Nanobody substitutions against a bacterial cytoplasmic protein

The starting design is a 121-residue nanobody that sits against loops and a short strand of its target, a bacterial cytoplasmic protein. All structures and binding outcomes here are computed predictions, not measurements.

Target: MVIYDPEYLQQAHRASIFHKTQIEQSDICGCFYCLGIFYPDGILEWTDQENSAGETAWCPLCAMDAVIGSASGFPVTDRGFLIQMNAKWFSSDDDDETDE

Starting design: QWQLVESGGGLVQAGGSLRLSCTASGFTFSNFSMGWYRQTAGNEREWVAFISTGGITRYADSVEGRFTISRDNAKNTVYLQMNSLKPEDTAVYYCAAVGADYDTYKIIRYWGQGTPVTVSS

This is the structural model for those sequences.
Amino acid sequence: MVIYDPEYLQQAHRASIFHKTQIEQSDICGCFYCLGIFYPDGILEWTDQENSAGETAWCPLCAMDAVIGSASGFPVTDRGFLIQMNAKWFSSDDDDETDE
Amino acid sequence: QWQLVESGGGLVQAGGSLRLSCTASGFTFSNFSMGWYRQTAGNEREWVAFISTGGITRYADSVEGRFTISRDNAKNTVYLQMNSLKPEDTAVYYCAAVGADYDTYKIIRYWGQGTPVTVSS
Repeated sequence: MVIYDPEYLQQAHRASIFHKTQIEQSDICGCFYCLGIFYPDGILEWTDQENSAGETAWCPLCAMDAVIGSASGFPVTDRGFLIQMNAKWFSSDDDDETDE
Repeated sequence: QWQLVESGGGLVQAGGSLRLSCTASGFTFSNFSMGWYRQTAGNEREWVAFISTGGITRYADSVEGRFTISRDNAKNTVYLQMNSLKPEDTAVYYCAAVGADYDTYKIIRYWGQGTPVTVSS
């Protein structure tokens, strides 16, 4: 199993928001909350509609704003990547380790 | 053949409560996340609430604190408890079931026929 560097996982988190154009250019998406993998056309709901940097996808399976598209360059179909992202961002009861 | 049947809609005064139910058949209910959507004439369908297979719930900002989604896997039923209803909650409410085909990465989404809710002032 590939062990991802914490800085790499930190960079990947930026690809989970304000990313509608990138998602639309992606072949495949992964969700690091529920670990689902799906085509971008399965995304029905978007948020952050007023943001000039773009809208944010909600996962169609769990409704979390935890979706990353393959056009980001991150390995979104690697379950090990999704599991390690999940562990970094959702394994504690805190919403965001940096906001504690 | 899969089926989603909503019930519980109707006319209610502002400030009142309604409980919607949606009973599923023809698929393994516990493998699907469930949601509620609503639609008014001339507008796109709006997401309202969501409950995952693991029981995690999410709500639209406009209903959070007033609406509660729950599921009973033994009865193949998802519920939407709607409290403190406002005239702007008037819509046709649709039950949705969402699952994944892990072999093809396709999202499977089933829709009910809808149950109308009218909130009068």

Numbering is sequential along each chain, with no antibody scheme. The binder's CDR1 and CDR2 loops meet target L61 to A63, its framework covers target L44, E45 and W58, and CDR3 reaches target I37 to Y39 and P60. Substitutions are always in the binder, and each variant is compared with the parent sequence, the best design so far.

1. Binder S33 hydrogen-bonds to the target's L61 backbone, and V98 touches target P60. If built, would S33M/V98I bind better than the parent sequence? Prediction: Most likely, yes. M33 lies against target P60, L61 and A63, while I98 reaches target L44. Added nonpolar contact plausibly outweighs the lost hydrogen bond. Both substitutions are carried forward.

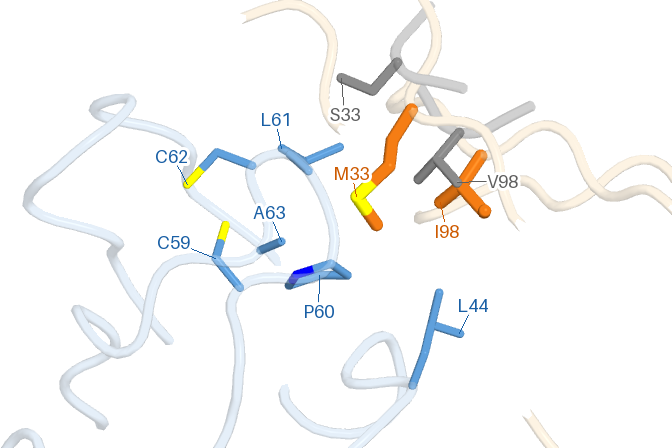
S33M/V98I near target L44, P60, L61 and A63, with old side chains gray, new ones orange and target residues blue. In every panel, a dashed line is a polar contact in that particular model; a bond that most other predictions lack is treated as absent in the text.

2. Binder Y105 touches target I28 and I37 to Y39, I107 meets target F38, G42, P60 and L61, and R109 meets target L44. What verdict would you give Y105K/I107V/R109Y? Prediction: Unfavourable; binding drops sharply. Y109 keeps target L44, but K105 and V107 both lose target F38, and V107 also loses L61. Thinner hydrophobic packing may be responsible.

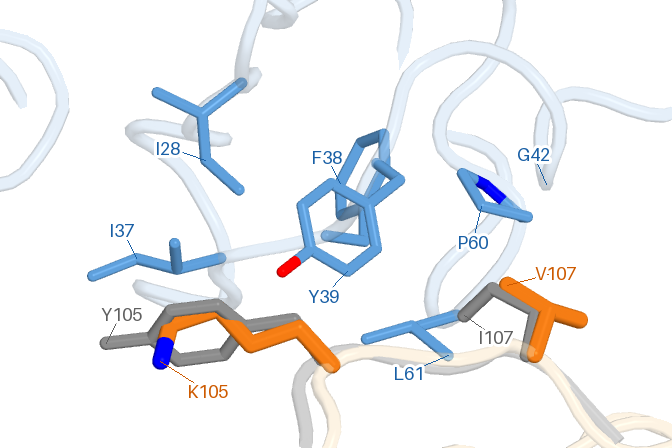
Y105K/I107V near target F38, Y39, P60 and L61.

3. Binder R58 touches target W58 and hydrogen-bonds to the A63 backbone, while Y105 and I107 share target F38. Does R58L/Y105H/I107V hold the target more tightly? Prediction: Seemingly not; its grip loosens greatly. No reliable binding arrangement emerges. Leucine cannot make arginine's side-chain hydrogen bond, which may contribute.

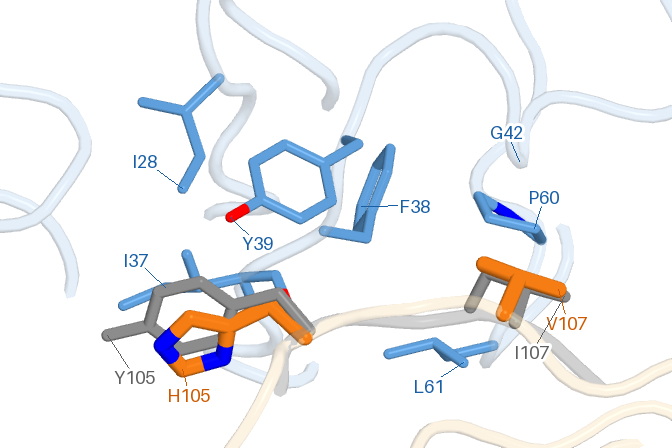
Y105H/I107V near target F38, Y39, P60 and L61.

4. Binder M33 covers target P60, L61 and A63, and I98 touches target L44. Is M33S/I98A harmful or helpful? Prediction: Harmful, apparently. S33 regains its hydrogen bond to target L61, but A98 only grazes target P60 and L61. The smaller pair probably covers this nonpolar surface less well.

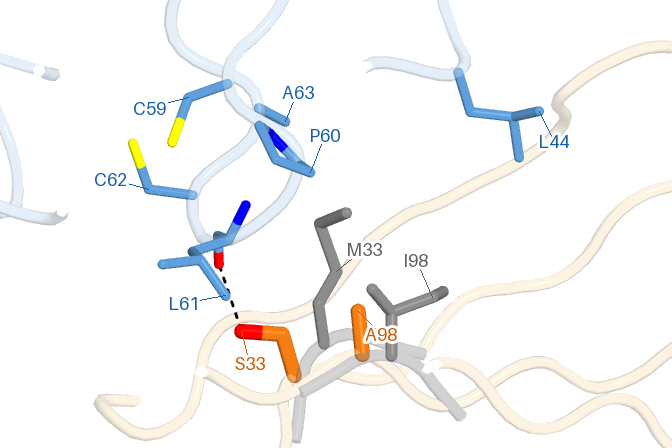
M33S/I98A near target L44, P60 and L61.

5. Binder S52 touches target C62, and Y105 lies along target I37 to Y39. Would S52Y/Y105W beat the parent sequence? Prediction: Probably not; it would fall far short. The binder's placement becomes uncertain, perhaps because one or both larger rings crowd the interface.

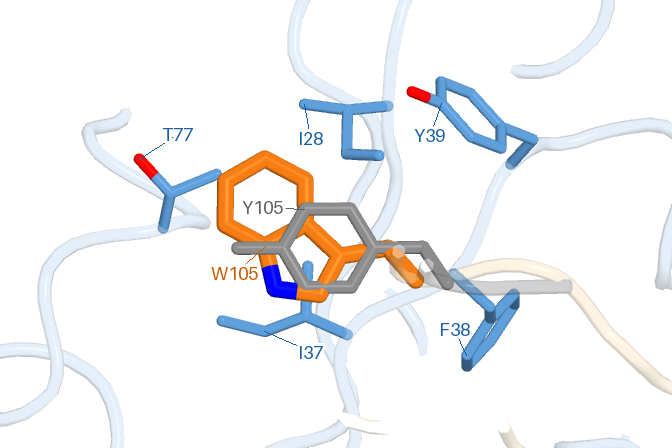
Y105W near target I28, I37, F38, Y39 and T77.

6. Binder M33 rests on target P60, L61 and A63, while T104 brushes target Y39. How would you judge M33S/T104I? Prediction: Unfavourable; binding falls steeply. S33 hydrogen-bonds to target L61, I104 remains peripheral, and I98 loses target L44. Reduced packing may outweigh the contacts gained elsewhere.

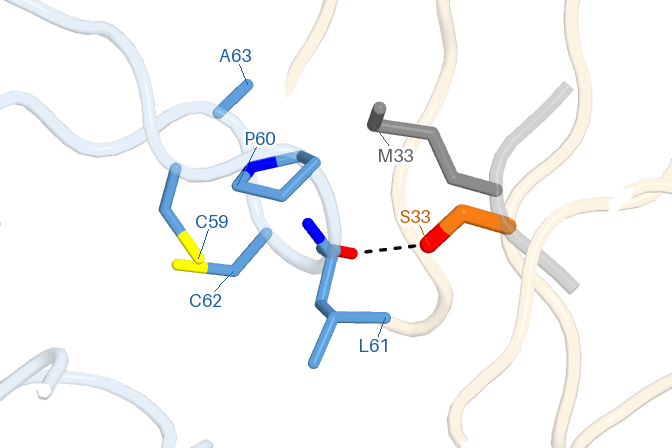
M33S near target P60, L61 and A63.

7. Binder R58 engages target W58 and A63, and Y105 pairs backbones with target Y39. Does R58N/Y105M grip more tightly? Prediction: Seemingly not; its hold is much weaker. The complex cannot be modelled with confidence. Losing arginine's reach along with tyrosine's packing could weaken two separate patches.

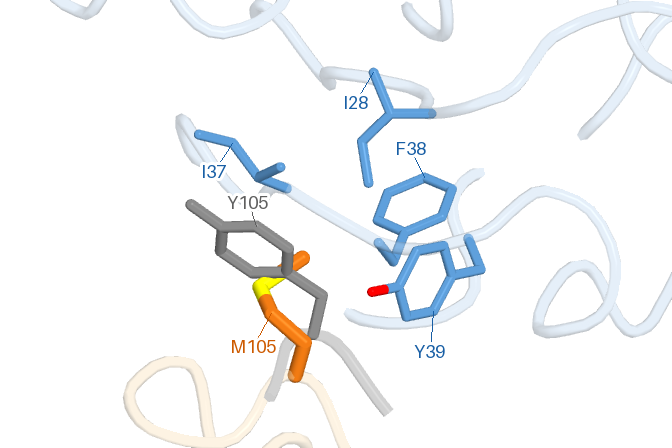
Y105M laid onto the parent's pose, near target I28 and I37 to Y39.

8. The same binder residues, R58 by target W58 and Y105 by target Y39, both become methionine. Does R58M/Y105M help or harm? Prediction: It apparently does great harm. No dependable contacts can be read. Methionine is long but lacks arginine's hydrogen-bond donors, one possible cost.

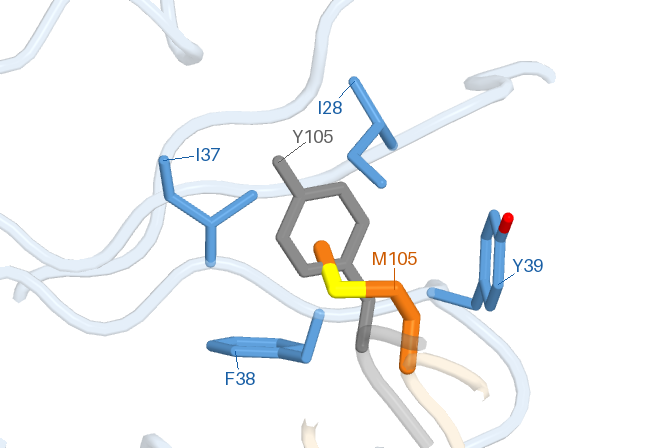
Y105M near target I28 and I37 to Y39.

9. Binder S52 sits against target C62, and R109 against target L44. If made, would S52Y/R109G outperform the parent sequence? Prediction: Probably not; it would trail badly. The binder finds no convincing position. Tyrosine may be too bulky here, while glycine removes the side chain that met target L44.

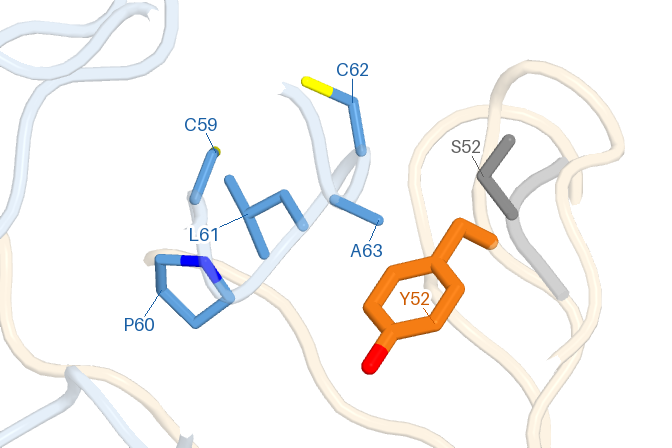
S52Y near target C59 to A63.

10. Binder F50 touches target L44 and E45, I56 touches target Y33, A63 and M64, and R58 meets target W58 and A63. What is your verdict on F50V/I56R/R58N? Prediction: Unfavourable; binding goes far down. N58 keeps the hydrogen bond but loses target W58, R56 loses target A63, and V50 makes little contact. Lost packing is the likely cause.

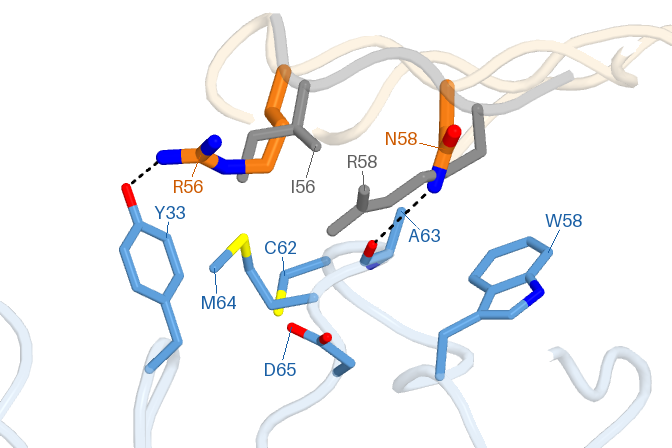
I56R/R58N near target Y33, W58, A63 and M64.

11. Binder M33 and I56 together cover target P60, L61, A63 and M64, while Y105 lines the target strand. Does M33Y/I56V/Y105S hold on more firmly? Prediction: Seemingly not; its grip slackens greatly. Its position is unresolved, so crowding at binder position 33 and lost packing at the other two are only possibilities.

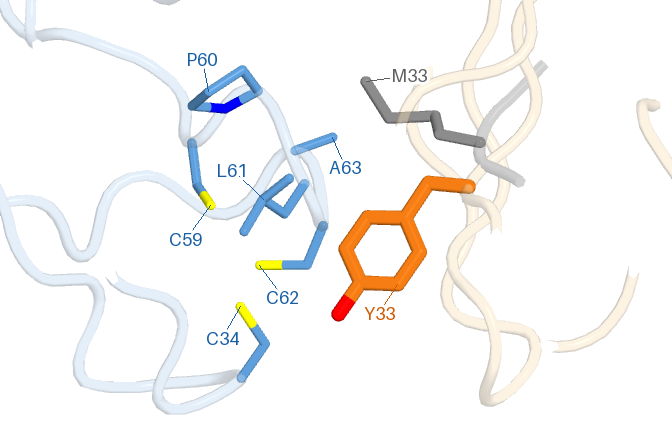
Binder M33Y near target C34 and C59 to A63.

12. Binder S52 contacts target C62, and Y105 contacts target I28 and I37 to Y39. Is S52D/Y105M harmful or helpful? Prediction: Very harmful, apparently. No trustworthy complex results. Burying aspartate's charge against the target loop could be costly, though that substitution is not tested alone.

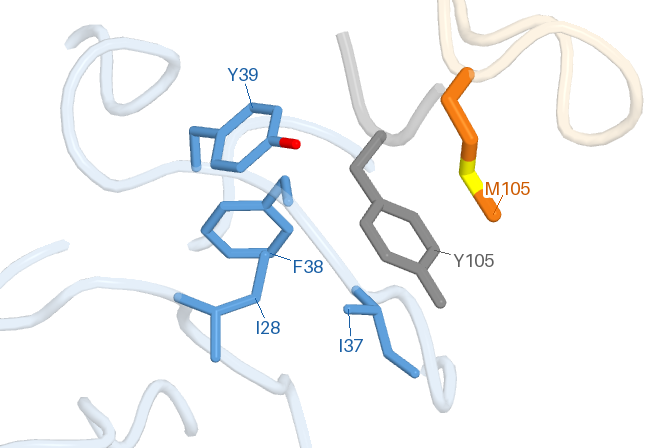
Y105M laid onto the parent's pose, near target I28 and I37 to Y39.

13. Binder T57 has no consistent target contact, whereas Y105 packs along the target strand and bonds to the Y39 backbone. Would T57I/Y105R bind better than the parent sequence? Prediction: Most likely, yes. I57 makes no lasting contact either, and R105 only skims target I37 to Y39, so the contacts do not explain the gain. Both substitutions are carried forward.

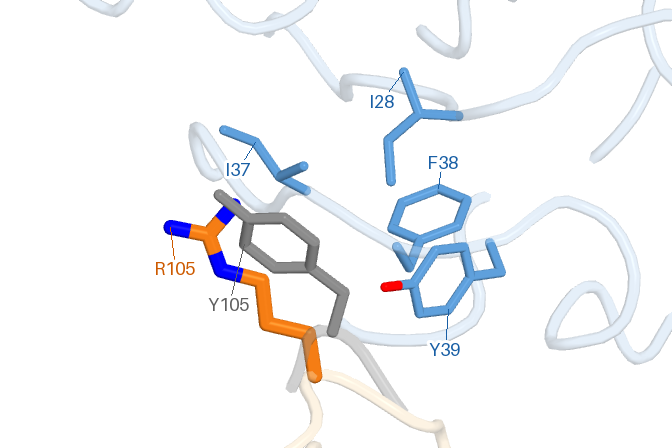
Y105R near target I28 and I37 to Y39.

14. Binder N31 has no regular target partner, and R109 leans on target L44. How would you rate N31T/R109H? Prediction: Unfavourable; binding goes down. T31 gains no partner and H109 still touches target L44, leaving the decline unexplained.

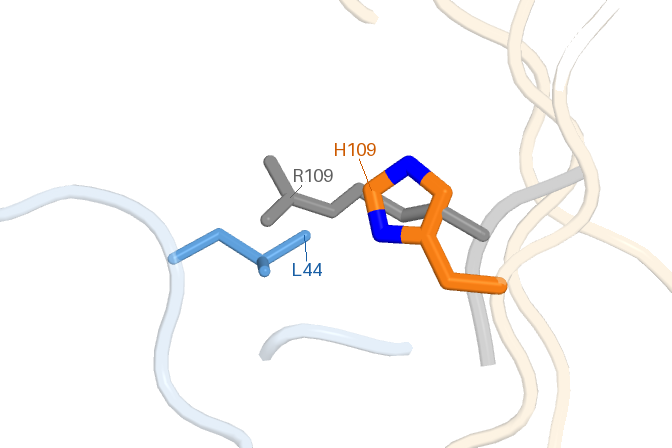
R109H near target L44.

15. Binder I56 meets target Y33, A63 and M64, G99 grazes target L61, and R105 skims the target strand. Does I56L/G99R/R105Y tighten the hold? Prediction: Seemingly not; it loosens considerably. Y105 recovers its strand contacts, but L56 loses target Y33 and R99 adds little contact. Leucine's different branching or the loss of glycine's flexibility may matter.

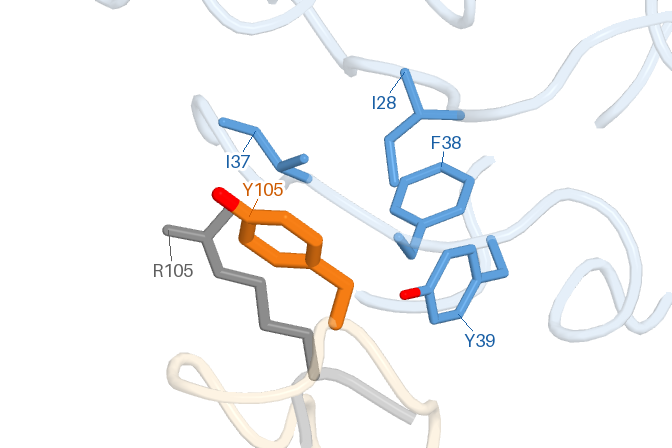
R105Y near target I28 and I37 to Y39.

16. Neither binder D101 nor I108 steadily touches the target. Does D101E/I108N help or harm? Prediction: Neither, apparently. The new side chains also lack stable contacts, which fits the flat result, although R105 gains a backbone hydrogen bond with target Y39. The parent sequence stays.

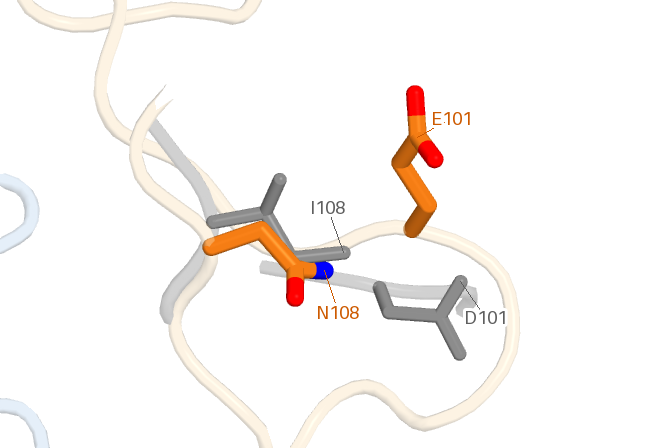
D101E/I108N, with no target residue close enough to draw.

17. Binder M33 now spans target P60 to A63, and R105 lightly touches the target strand. If built, would M33S/R105Y beat the parent sequence? Prediction: Probably not; it would fall short. S33 bonds to target L61 and Y105 regains the strand, but binder F50 leaves target L44 and E45. Methionine's packing again seems hard to replace.

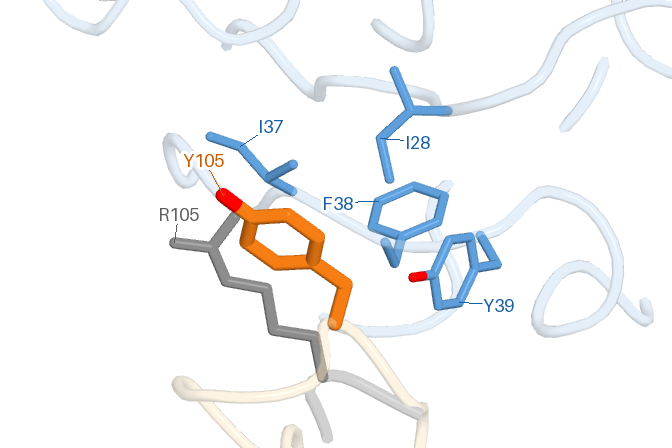
R105Y near target I28 and I37 to Y39.

18. Binder I108 lacks a steady partner, and R109 touches target L44. What verdict does I108N/R109H earn? Prediction: Unfavourable; binding drops heavily. No reliable placement emerges, and the parent's contacts do not account for so large a loss.

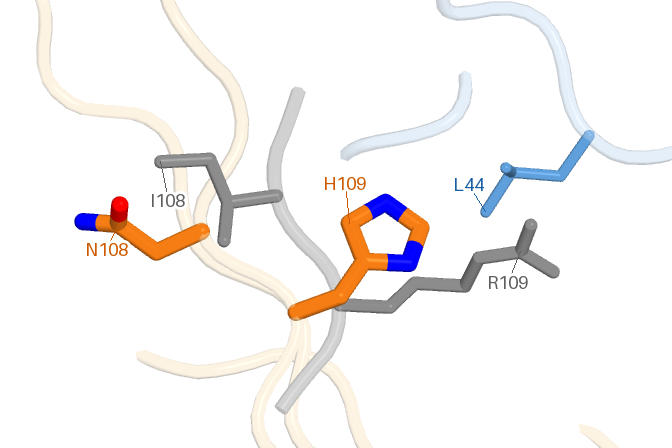
I108N/R109H laid onto the parent's pose, near target L44.

19. Binder T53 and D101 make no persistent target contact, while R109 rests on target L44. Does T53S/D101E/R109H hold the target more tightly? Prediction: Seemingly yes. H109 touches target G42 and L44 and hydrogen-bonds to the G42 backbone, while binder Y37 bonds to target E45. These bonds may help, but R109H also appears in losing variants, so credit belongs to the combination. All three substitutions are kept.

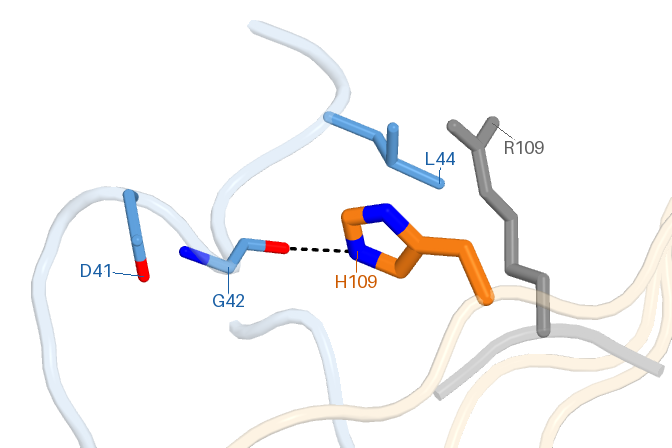
R109H near target D41, G42 and L44.

The best design overall carries S33M/T53S/T57I/V98I/D101E/Y105R/R109H. It is predicted to bind far better than the start, with a confidently modelled interface.

Final design: QWQLVESGGGLVQAGGSLRLSCTASGFTFSNFMMGWYRQTAGNEREWVAFISSGGIIRYADSVEGRFTISRDNAKNTVYLQMNSLKPEDTAVYYCAAIGAEYDTRKIIHYWGQGTPVTVSS

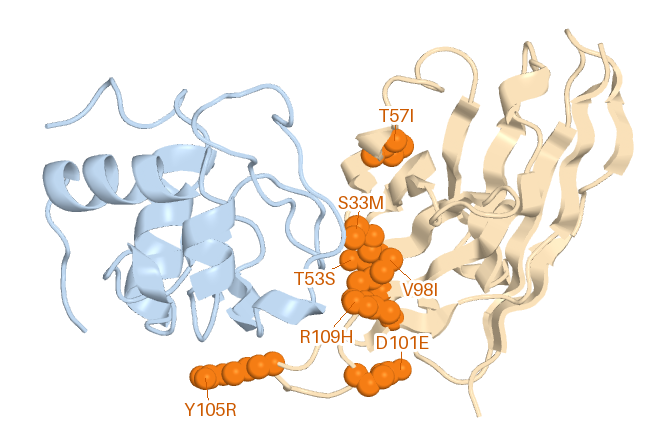
The final complex, with the target pale blue, the binder pale orange and substituted side chains as orange spheres.

The predictions favour substantial nonpolar side chains over the target's loops: binder M33 on target P60 and A63, I98 on target L44 and P60, I107 on target F38, P60 and L61, and I56 on target Y33, A63 and M64. The binder's aromatic W47 and F50 cover target E45 and W58. Hydrogen bonds complement this packing, from binder R58 to the target's A63 backbone, Y37 to target E45 and, in the final combination, H109 to the target's G42 backbone. Binder position 105 pairs with target Y39 through its backbone and accommodates tyrosine or, alongside I57, arginine.

Because substitutions always come in groups, individual lessons remain inferences. The predictions favour keeping binder S52 small and uncharged, and they argue against shrinking M33, F50, I98 or I107 or replacing I56 or R58.